The target is a DUF1542 domain-containing protein from Staphylococcus.

Target sequence: MDQAKTTGNTEINNIQPEVVKKSLARQAIDEVAKVKKEKINQMLDATEEEKEAAKQKVDEEVIKAKNNINQATTNDGVNNAKTTGKNTIENIQPEVVKNQKQDKR

Starting nanobody, numbered sequentially along the chain: QVQLVESGGSLVQPGGSLRLSCAASGRTFSLKYAGWFRQAPGKEREFVAAISLFVGKTNYADSAKGRFTLSRDNTKNTVYLQMNSLKPDDTAVYYCAADTAYRAFRRAENYDYWGQGTQVTVSS

Co-folded model of the target and the binder:
Amino acid sequence: MDQAKTTGNTEINNIQPEVVKKSLARQAIDEVAKVKKEKINQMLDATEEEKEAAKQKVDEEVIKAKNNINQATTNDGVNNAKTTGKNTIENIQPEVVKNQKQDKR
Amino acid sequence: QVQLVESGGSLVQPGGSLRLSCAASGRTFSLKYAGWFRQAPGKEREFVAAISLFVGKTNYADSAKGRFTLSRDNTKNTVYLQMNSLKPDDTAVYYCAADTAYRAFRRAENYDYWGQGTQVTVSS
Repeated sequence: MDQAKTTGNTEINNIQPEVVKKSLARQAIDEVAKVKKEKINQMLDATEEEKEAAKQKVDEEVIKAKNNINQATTNDGVNNAKTTGKNTIENIQPEVVKNQKQDKR
Repeated sequence: QVQLVESGGSLVQPGGSLRLSCAASGRTFSLKYAGWFRQAPGKEREFVAAISLFVGKTNYADSAKGRFTLSRDNTKNTVYLQMNSLKPDDTAVYYCAADTAYRAFRRAENYDYWGQGTQVTVSS
């Protein structure tokens, strides 16, 4: 009974409209952000305060990426927004070097 | 490129409330954090509260938790510090500060812009 249902669901999922693709793209952004935050937590050269600020930067980039995904009108647009958001998030680093040279009051 | 102006400092009785305002002008879209620091006579400037302006996440010093609330009005480029249950130990000059990067928000040296301060005095 369920074998045909399982096969049909797989094929249906492969041909679903862009609404399904946007949902999957937003989920991919959430997963990239989770992994990035875990990497930030493990950075030995950053203080806990620097790590927290970097994770808040991750939160901002998640919101921007999801907005770009939501505004896309084509499958290529969704994939481009996802890839851009992923790369931006993965490049986030705590701001550690600048603090050592700043003499601000 | 950014100017910060505090207002709302006053003399209040213990247990009273006060709302501080910090209005930003200039290139405010570049700001990532806004926060409040305070300095009592003879003491070092200490962190009170900060908010991430895009995300809206608030962070408080232990001395402020449960009594102070930081909020924002992005349409007016203004942040507010609502201070309740005020104590004599809260007496200080309160400074608004803003940072253009996601740096450690509890460290005063990371903030690029500062207001001139507003005096809060809690006395019977």

All structures here are modeled, and every verdict on binding is a prediction drawn from a computed interface score, with nothing measured.

## Variant 1: positions 33 and 102

With valine in place of the binder's Tyr33 (CDR1) and proline in place of its Tyr102 (CDR3), the variant is far inferior to the starting design by the score. Tyr33 originally rests against the target's Ala53 and Gln56, hydrogen bonding to the latter. Tyr102 lies across target residues Ala53, Gln56, Lys57 and Glu60, with a hydrogen bond to Glu60. The variant cannot be placed reliably, plausibly because two broad rings leave the same helix at once. The start remains the working design.

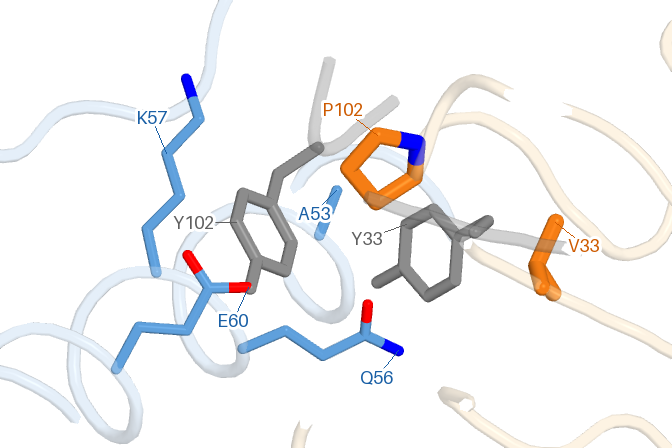
Proline in place of Tyr102 and valine in place of Tyr33 near target Ala53, Gln56, Lys57 and Glu60, with old side chains gray, new ones orange and target residues blue. Dashes in these pictures mark polar contacts in a single prediction; the text counts only contacts that most of the models share.

## Variant 2: positions 54 and 102

Lysine in place of Phe54 (CDR2) and phenylalanine in place of Tyr102 give a far inferior score. Phe54 covers the target's Glu60, Ile63 and Lys64, where a lysine would bring like charges together. Phenylalanine at 102 lacks the hydroxyl that can bond to Glu60. With no trustworthy pose, either loss could be responsible.

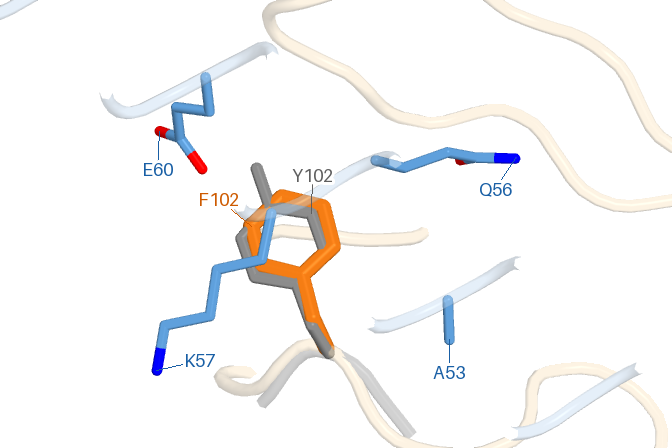
Phenylalanine in place of Tyr102, beside target Ala53, Gln56, Lys57 and Glu60.

## Variant 3: positions 54 and 102

This variant has histidine in place of Phe54 and glutamine in place of Tyr102, and by the score it is far inferior. Its binding position is uncertain. Both replacements are smaller and more polar, and may cover the target's Ile63 and the hydrocarbon stem of its Lys57 poorly.

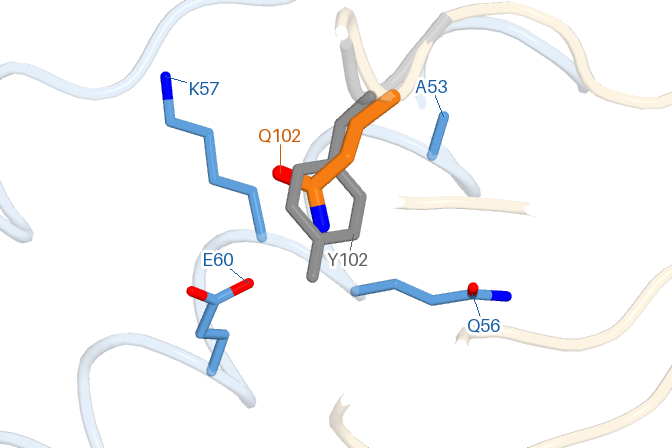
Glutamine in place of Tyr102, overlaid on the earlier pose near target Ala53, Gln56, Lys57 and Glu60.

## Variant 4: positions 102 and 109

Valine in place of Tyr102, with glutamine in place of Glu109 (CDR3), is far inferior by the score. No dependable complex emerges. Glu109 has no lasting contact with the target, so suspicion falls on the short valine, which offers neither tyrosine's reach nor its hydrogen bond.

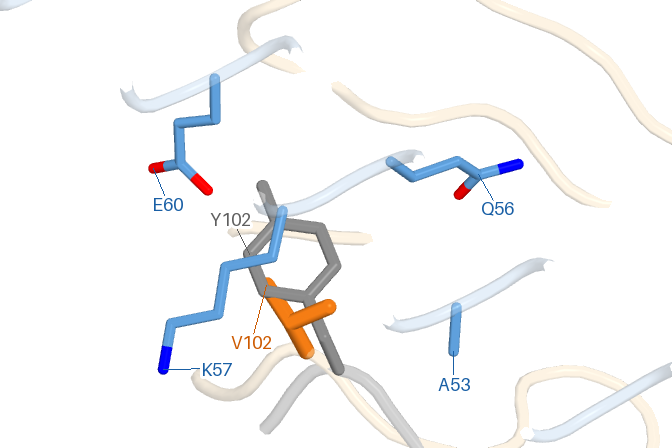
Valine in place of Tyr102, beside target Ala53, Gln56, Lys57 and Glu60.

## Variant 5: positions 54 and 101

With tyrosine in place of Phe54 and arginine in place of Ala101 (CDR3), the variant is far superior by the score. Tyr54 keeps the ring's contacts with target Glu60, Ile63 and Lys64. Where alanine made no stable contact, Arg101 reaches Glu95 in a target loop and forms a salt bridge. The binder's Arg103 also leaves the target's Lys98, relieving a close pairing of positive charges. These electrostatic changes are a likely explanation, though neither mutation is tested alone. Both enter the working design.

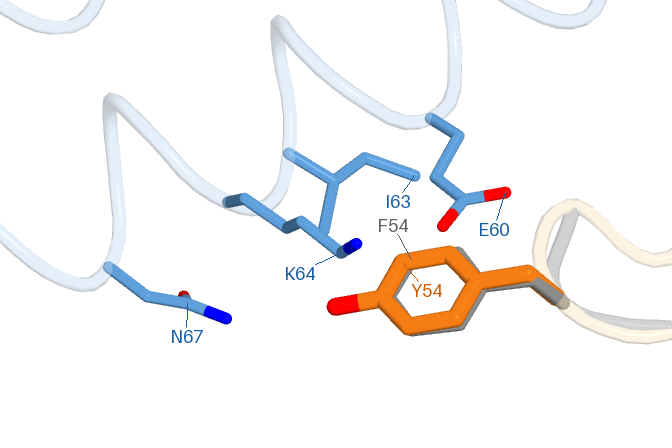
Tyrosine in place of Phe54, beside target Glu60, Ile63, Lys64 and Asn67.

## Variant 6: position 54

Serine in place of Tyr54 is inferior to the working design by the score. Serine touches and hydrogen bonds to the target's Glu60 but loses Ile63 and Lys64. This single mutation suggests that covering the patch is worth more than one added polar bond.

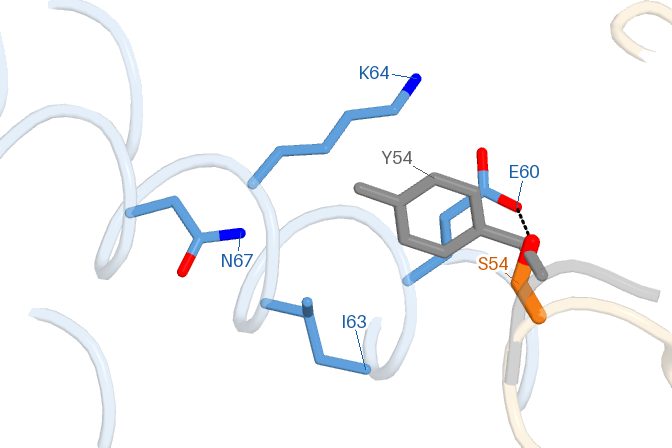
Serine in place of Tyr54, beside target Glu60, Ile63, Lys64 and Asn67.

## Variant 7: positions 52 and 57

The score is far inferior with leucine in place of Ser52 and serine in place of Lys57, both in the binder's CDR2. Ser52 only grazes the target's Gln56, while Lys57 leans on that glutamine and forms a salt bridge with target Glu52. The variant has no reliable pose. Crowding by leucine or loss of the long, charged lysine could account for it.

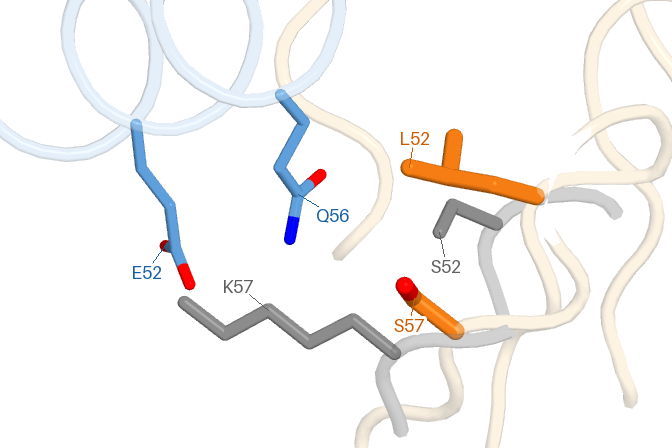
Serine in place of Lys57 and leucine in place of Ser52, near target Glu52 and Gln56.

## Variant 8: position 33

Lysine in place of Tyr33 makes the design inferior by the score. The ring's contacts with target Ala53 and Gln56 disappear, and lysine finds no consistent partner. The binder's Phe105 and the backbone of its Arg106 gain contacts with target Glu49, apparently without compensating. A flexible, charged chain seems ill suited to this uncharged spot.

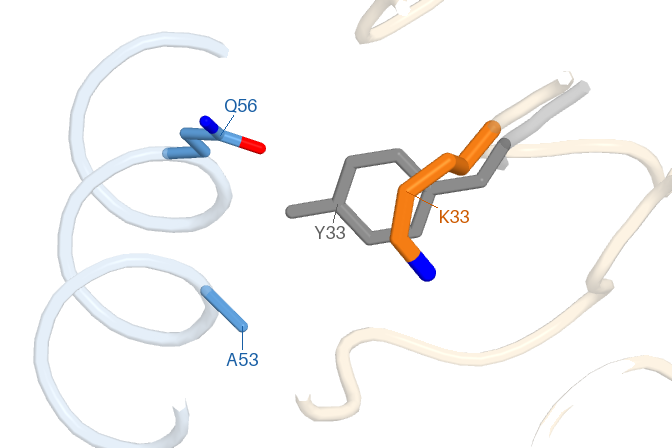
Lysine in place of Tyr33, near target Ala53 and Gln56.

## Variant 9: positions 54 and 105

Tryptophan in place of Tyr54 and arginine in place of Phe105 (CDR3) together prove inferior by the score. Tryptophan hydrogen bonds to target Glu60 and keeps Lys64 but loses Ile63. Phe105 sat against the target's Glu52, whereas arginine merely brushes Glu49, Glu52 and Gln56, with no salt bridge. The binder's Val55, Lys57 and Arg101 also lose packing, suggesting a looser fit overall.

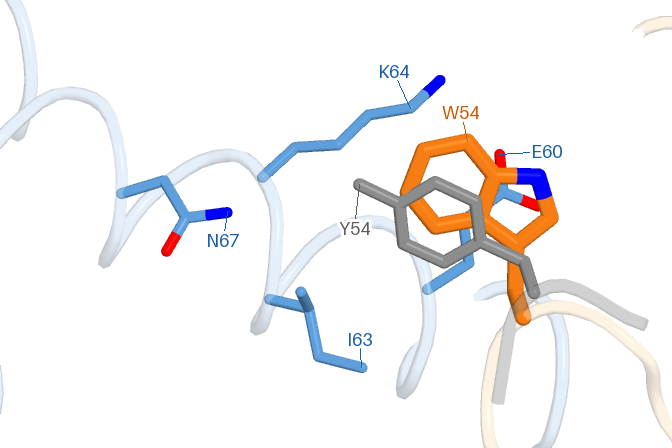
Tryptophan in place of Tyr54, beside target Glu60, Ile63, Lys64 and Asn67.

## Variant 10: positions 103 and 105

Here phenylalanine in place of Arg103 (CDR3) accompanies tyrosine in place of Phe105, and the score is inferior. Phe103 retains contact with target Glu95 and adds Lys98, while Tyr105 stays on Glu52. The binder's Asp112 gains a salt bridge to Lys98, but Arg101 no longer packs against Glu95. Less positive charge near that glutamate may outweigh the gains.

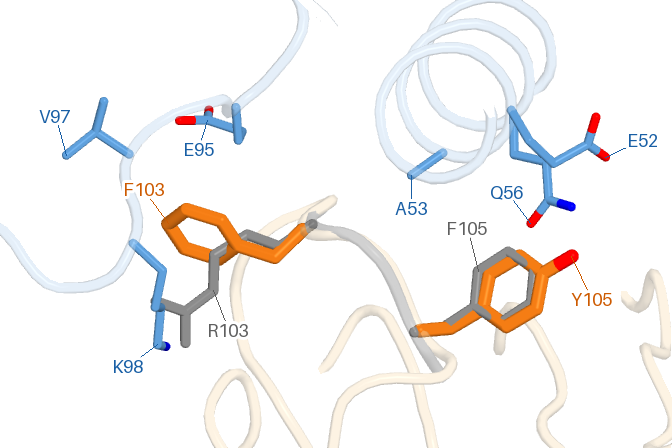
Phenylalanine in place of Arg103 and tyrosine in place of Phe105, near target Glu52, Gln56, Glu95 and Lys98.

## Variant 11: positions 57 and 101

Arginine in place of Lys57, combined with serine in place of Arg101, is far inferior by the score. Arg57 keeps lysine's contacts and adds a salt bridge to target Asp59, and the binder's Ser52 gains a hydrogen bond to target Gln56. Ser101, however, scarcely reaches the target's Glu95. Since the visible loss is there, the Arg101 salt bridge probably matters more than these additions.

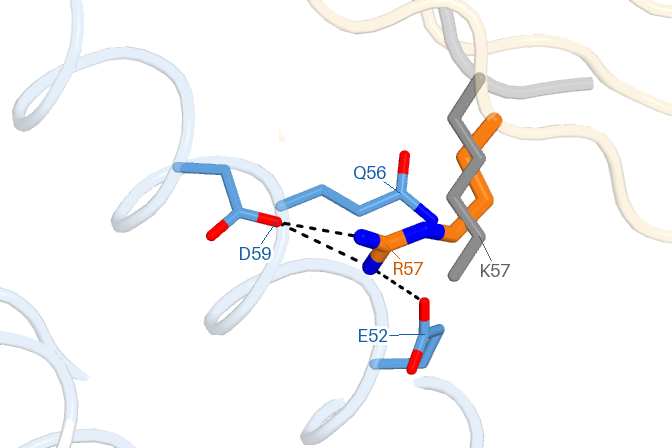
Arginine in place of Lys57, beside target Glu52, Gln56 and Asp59.

## Variant 12: positions 29 and 33

With serine in place of Phe29 (CDR1) and phenylalanine in place of Tyr33, the score is superior. Neither residue at 29 holds a contact with the target. Phe33 still rests on target Ala53 and Gln56 without tyrosine's hydrogen bond, and the binder's Ser52 now bonds to Gln56. The hydroxyl at 33 thus appears dispensable, although the gain cannot be assigned to either mutation. Both join the working design.

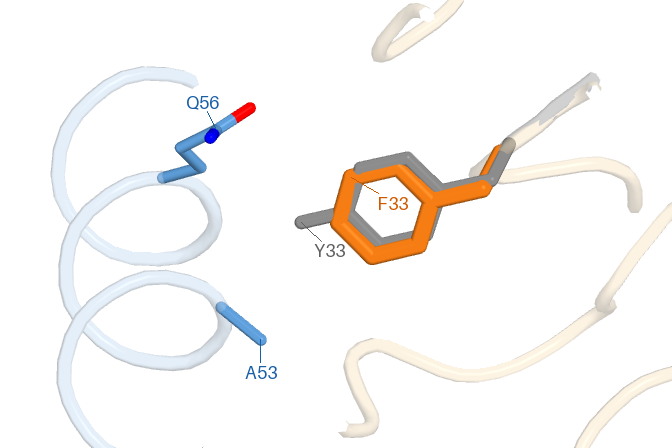
Phenylalanine in place of Tyr33, beside target Ala53 and Gln56.

## Variant 13: positions 32 and 106

Tyrosine in place of Lys32 (CDR1) and methionine in place of Arg106 (CDR3) leave the variant far inferior by the score. In the working design, Lys32 forms a salt bridge with target Glu60, despite the nearby positive Lys64, and Arg106 forms one with target Glu49. Removing both charges may be why the model finds no convincing placement on this acidic surface.

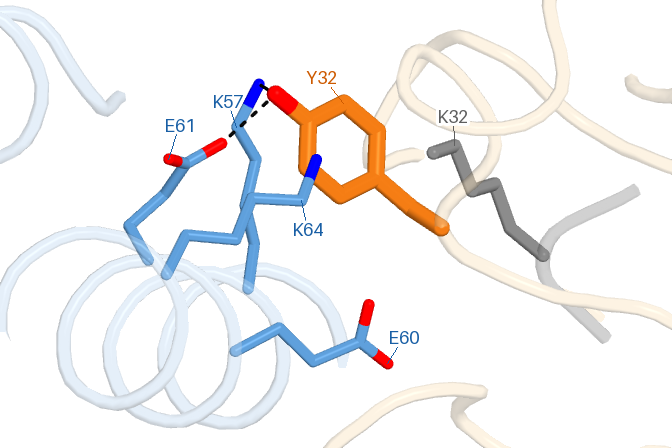
Tyrosine in place of Lys32, near target Lys57, Glu60, Glu61 and Lys64.

## Variant 14: positions 52 and 107

Asparagine in place of Ser52 and threonine in place of Arg107 (CDR3) leave the score essentially level. Asparagine preserves the hydrogen bond to target Gln56. Arginine's contact with target Val97 gives way to threonine's faint touch on Glu49, and the binder's Arg106 loses its salt bridge to that glutamate. These contacts seem expendable or offset, and the working design is unchanged.

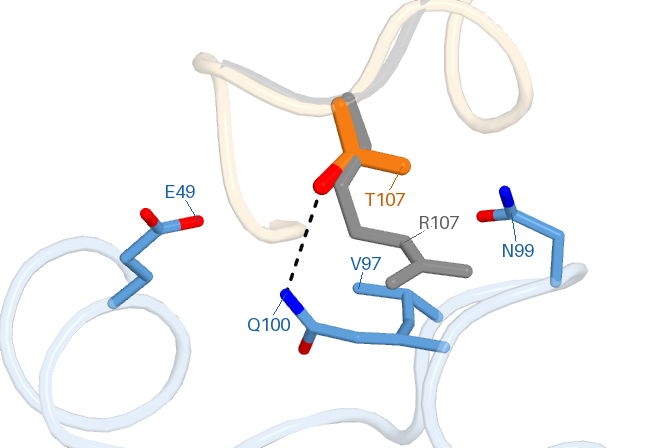
Threonine in place of Arg107, near target Glu49, Val97, Asn99 and Gln100.

## Variant 15: position 99

By the score, leucine in place of Asp99 (CDR3) is superior. Neither side chain makes steady contact with the target, so the effect appears indirect. The binder's Asn59 gains a hydrogen bond to target Gln56, Arg103 a salt bridge to Glu95, and Ala104 a contact with Glu50. Meanwhile, the binder's Phe33 leaves Ala53 and Gln56, and its Lys57 loses the bridge to Glu52. Leucine may reshape the loop, or shedding a negative charge may suit the acidic target. The mutation is carried forward.

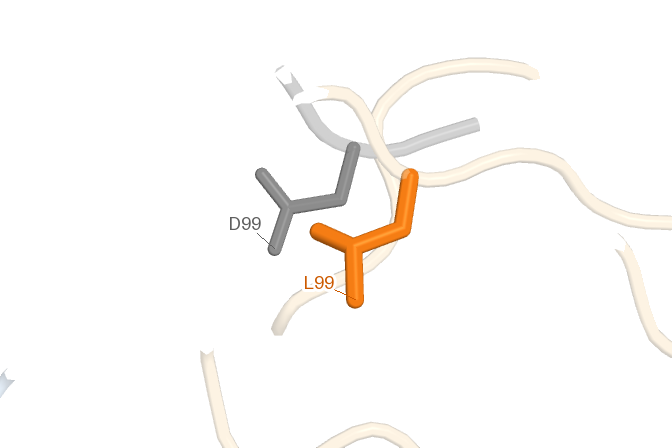
Leucine in place of Asp99, with no target residue close enough to be drawn.

## Variant 16: positions 52 and 102

Glutamine in place of Ser52 and glutamate in place of Tyr102 yield a far inferior score. The pose is unreliable. Glutamate would put negative charge beside the target's Glu60, where tyrosine made a hydrogen bond, and glutamine may be too long for serine's spot by Gln56.

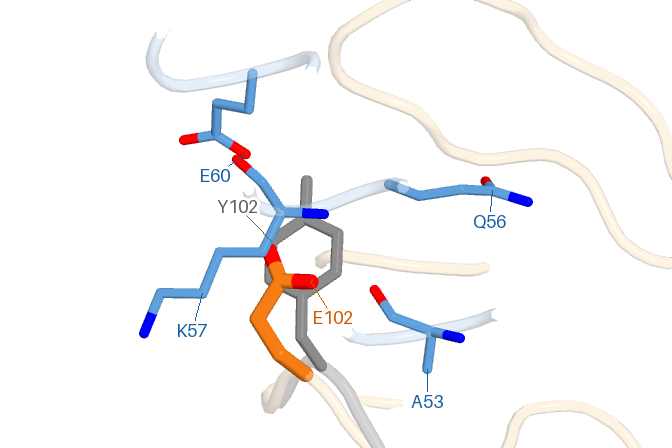
Glutamate in place of Tyr102, overlaid on the earlier pose near target Ala53, Gln56, Lys57 and Glu60.

## What the predictions favor

Variant 15 is the best design overall, far superior to the start by the score and with a confidently modeled interface. It carries Ser29, Phe33, Tyr54, Leu99 and Arg101.

Final sequence: QVQLVESGGSLVQPGGSLRLSCAASGRTSSLKFAGWFRQAPGKEREFVAAISLYVGKTNYADSAKGRFTLSRDNTKNTVYLQMNSLKPDDTAVYYCAALTRYRAFRRAENYDYWGQGTQVTVSS

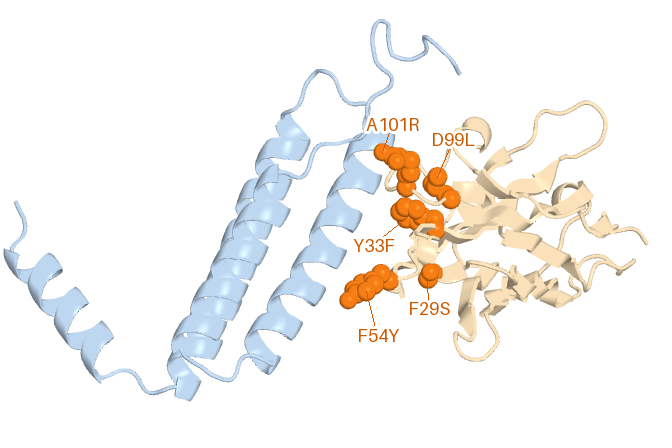
The final complex, with the target pale blue, the binder pale orange and side chains that differ from the start as orange spheres.

The predictions favor aromatic rings along the target's helical face: binder Tyr102 over Gln56, Lys57 and Glu60, Tyr54 over Glu60, Ile63 and Lys64, and Phe105 over Glu52, Ala53 and Gln56. Every variant lacking Tyr102 is far inferior, though each carries a second mutation.

Around these rings, the models favor positive side chains that reach target glutamates: Arg101 and Arg103 at Glu95, Lys32 at Glu60, and Arg106 by Glu49 and Glu52. Compact polar residues at binder positions 52 and 59 supply hydrogen bonds to the target's Gln56. Without steady target contact in the final model, position 99 does better with leucine than aspartate, and position 33 accepts phenylalanine.

The predictions argue against serine at binder position 54, lysine at 33, and combinations that replace Tyr102, put leucine or glutamine at 52, or strip the positive charges facing the target's glutamates. Extra hydrogen bonds or salt bridges do not reliably improve predicted binding when existing contacts are lost along the way.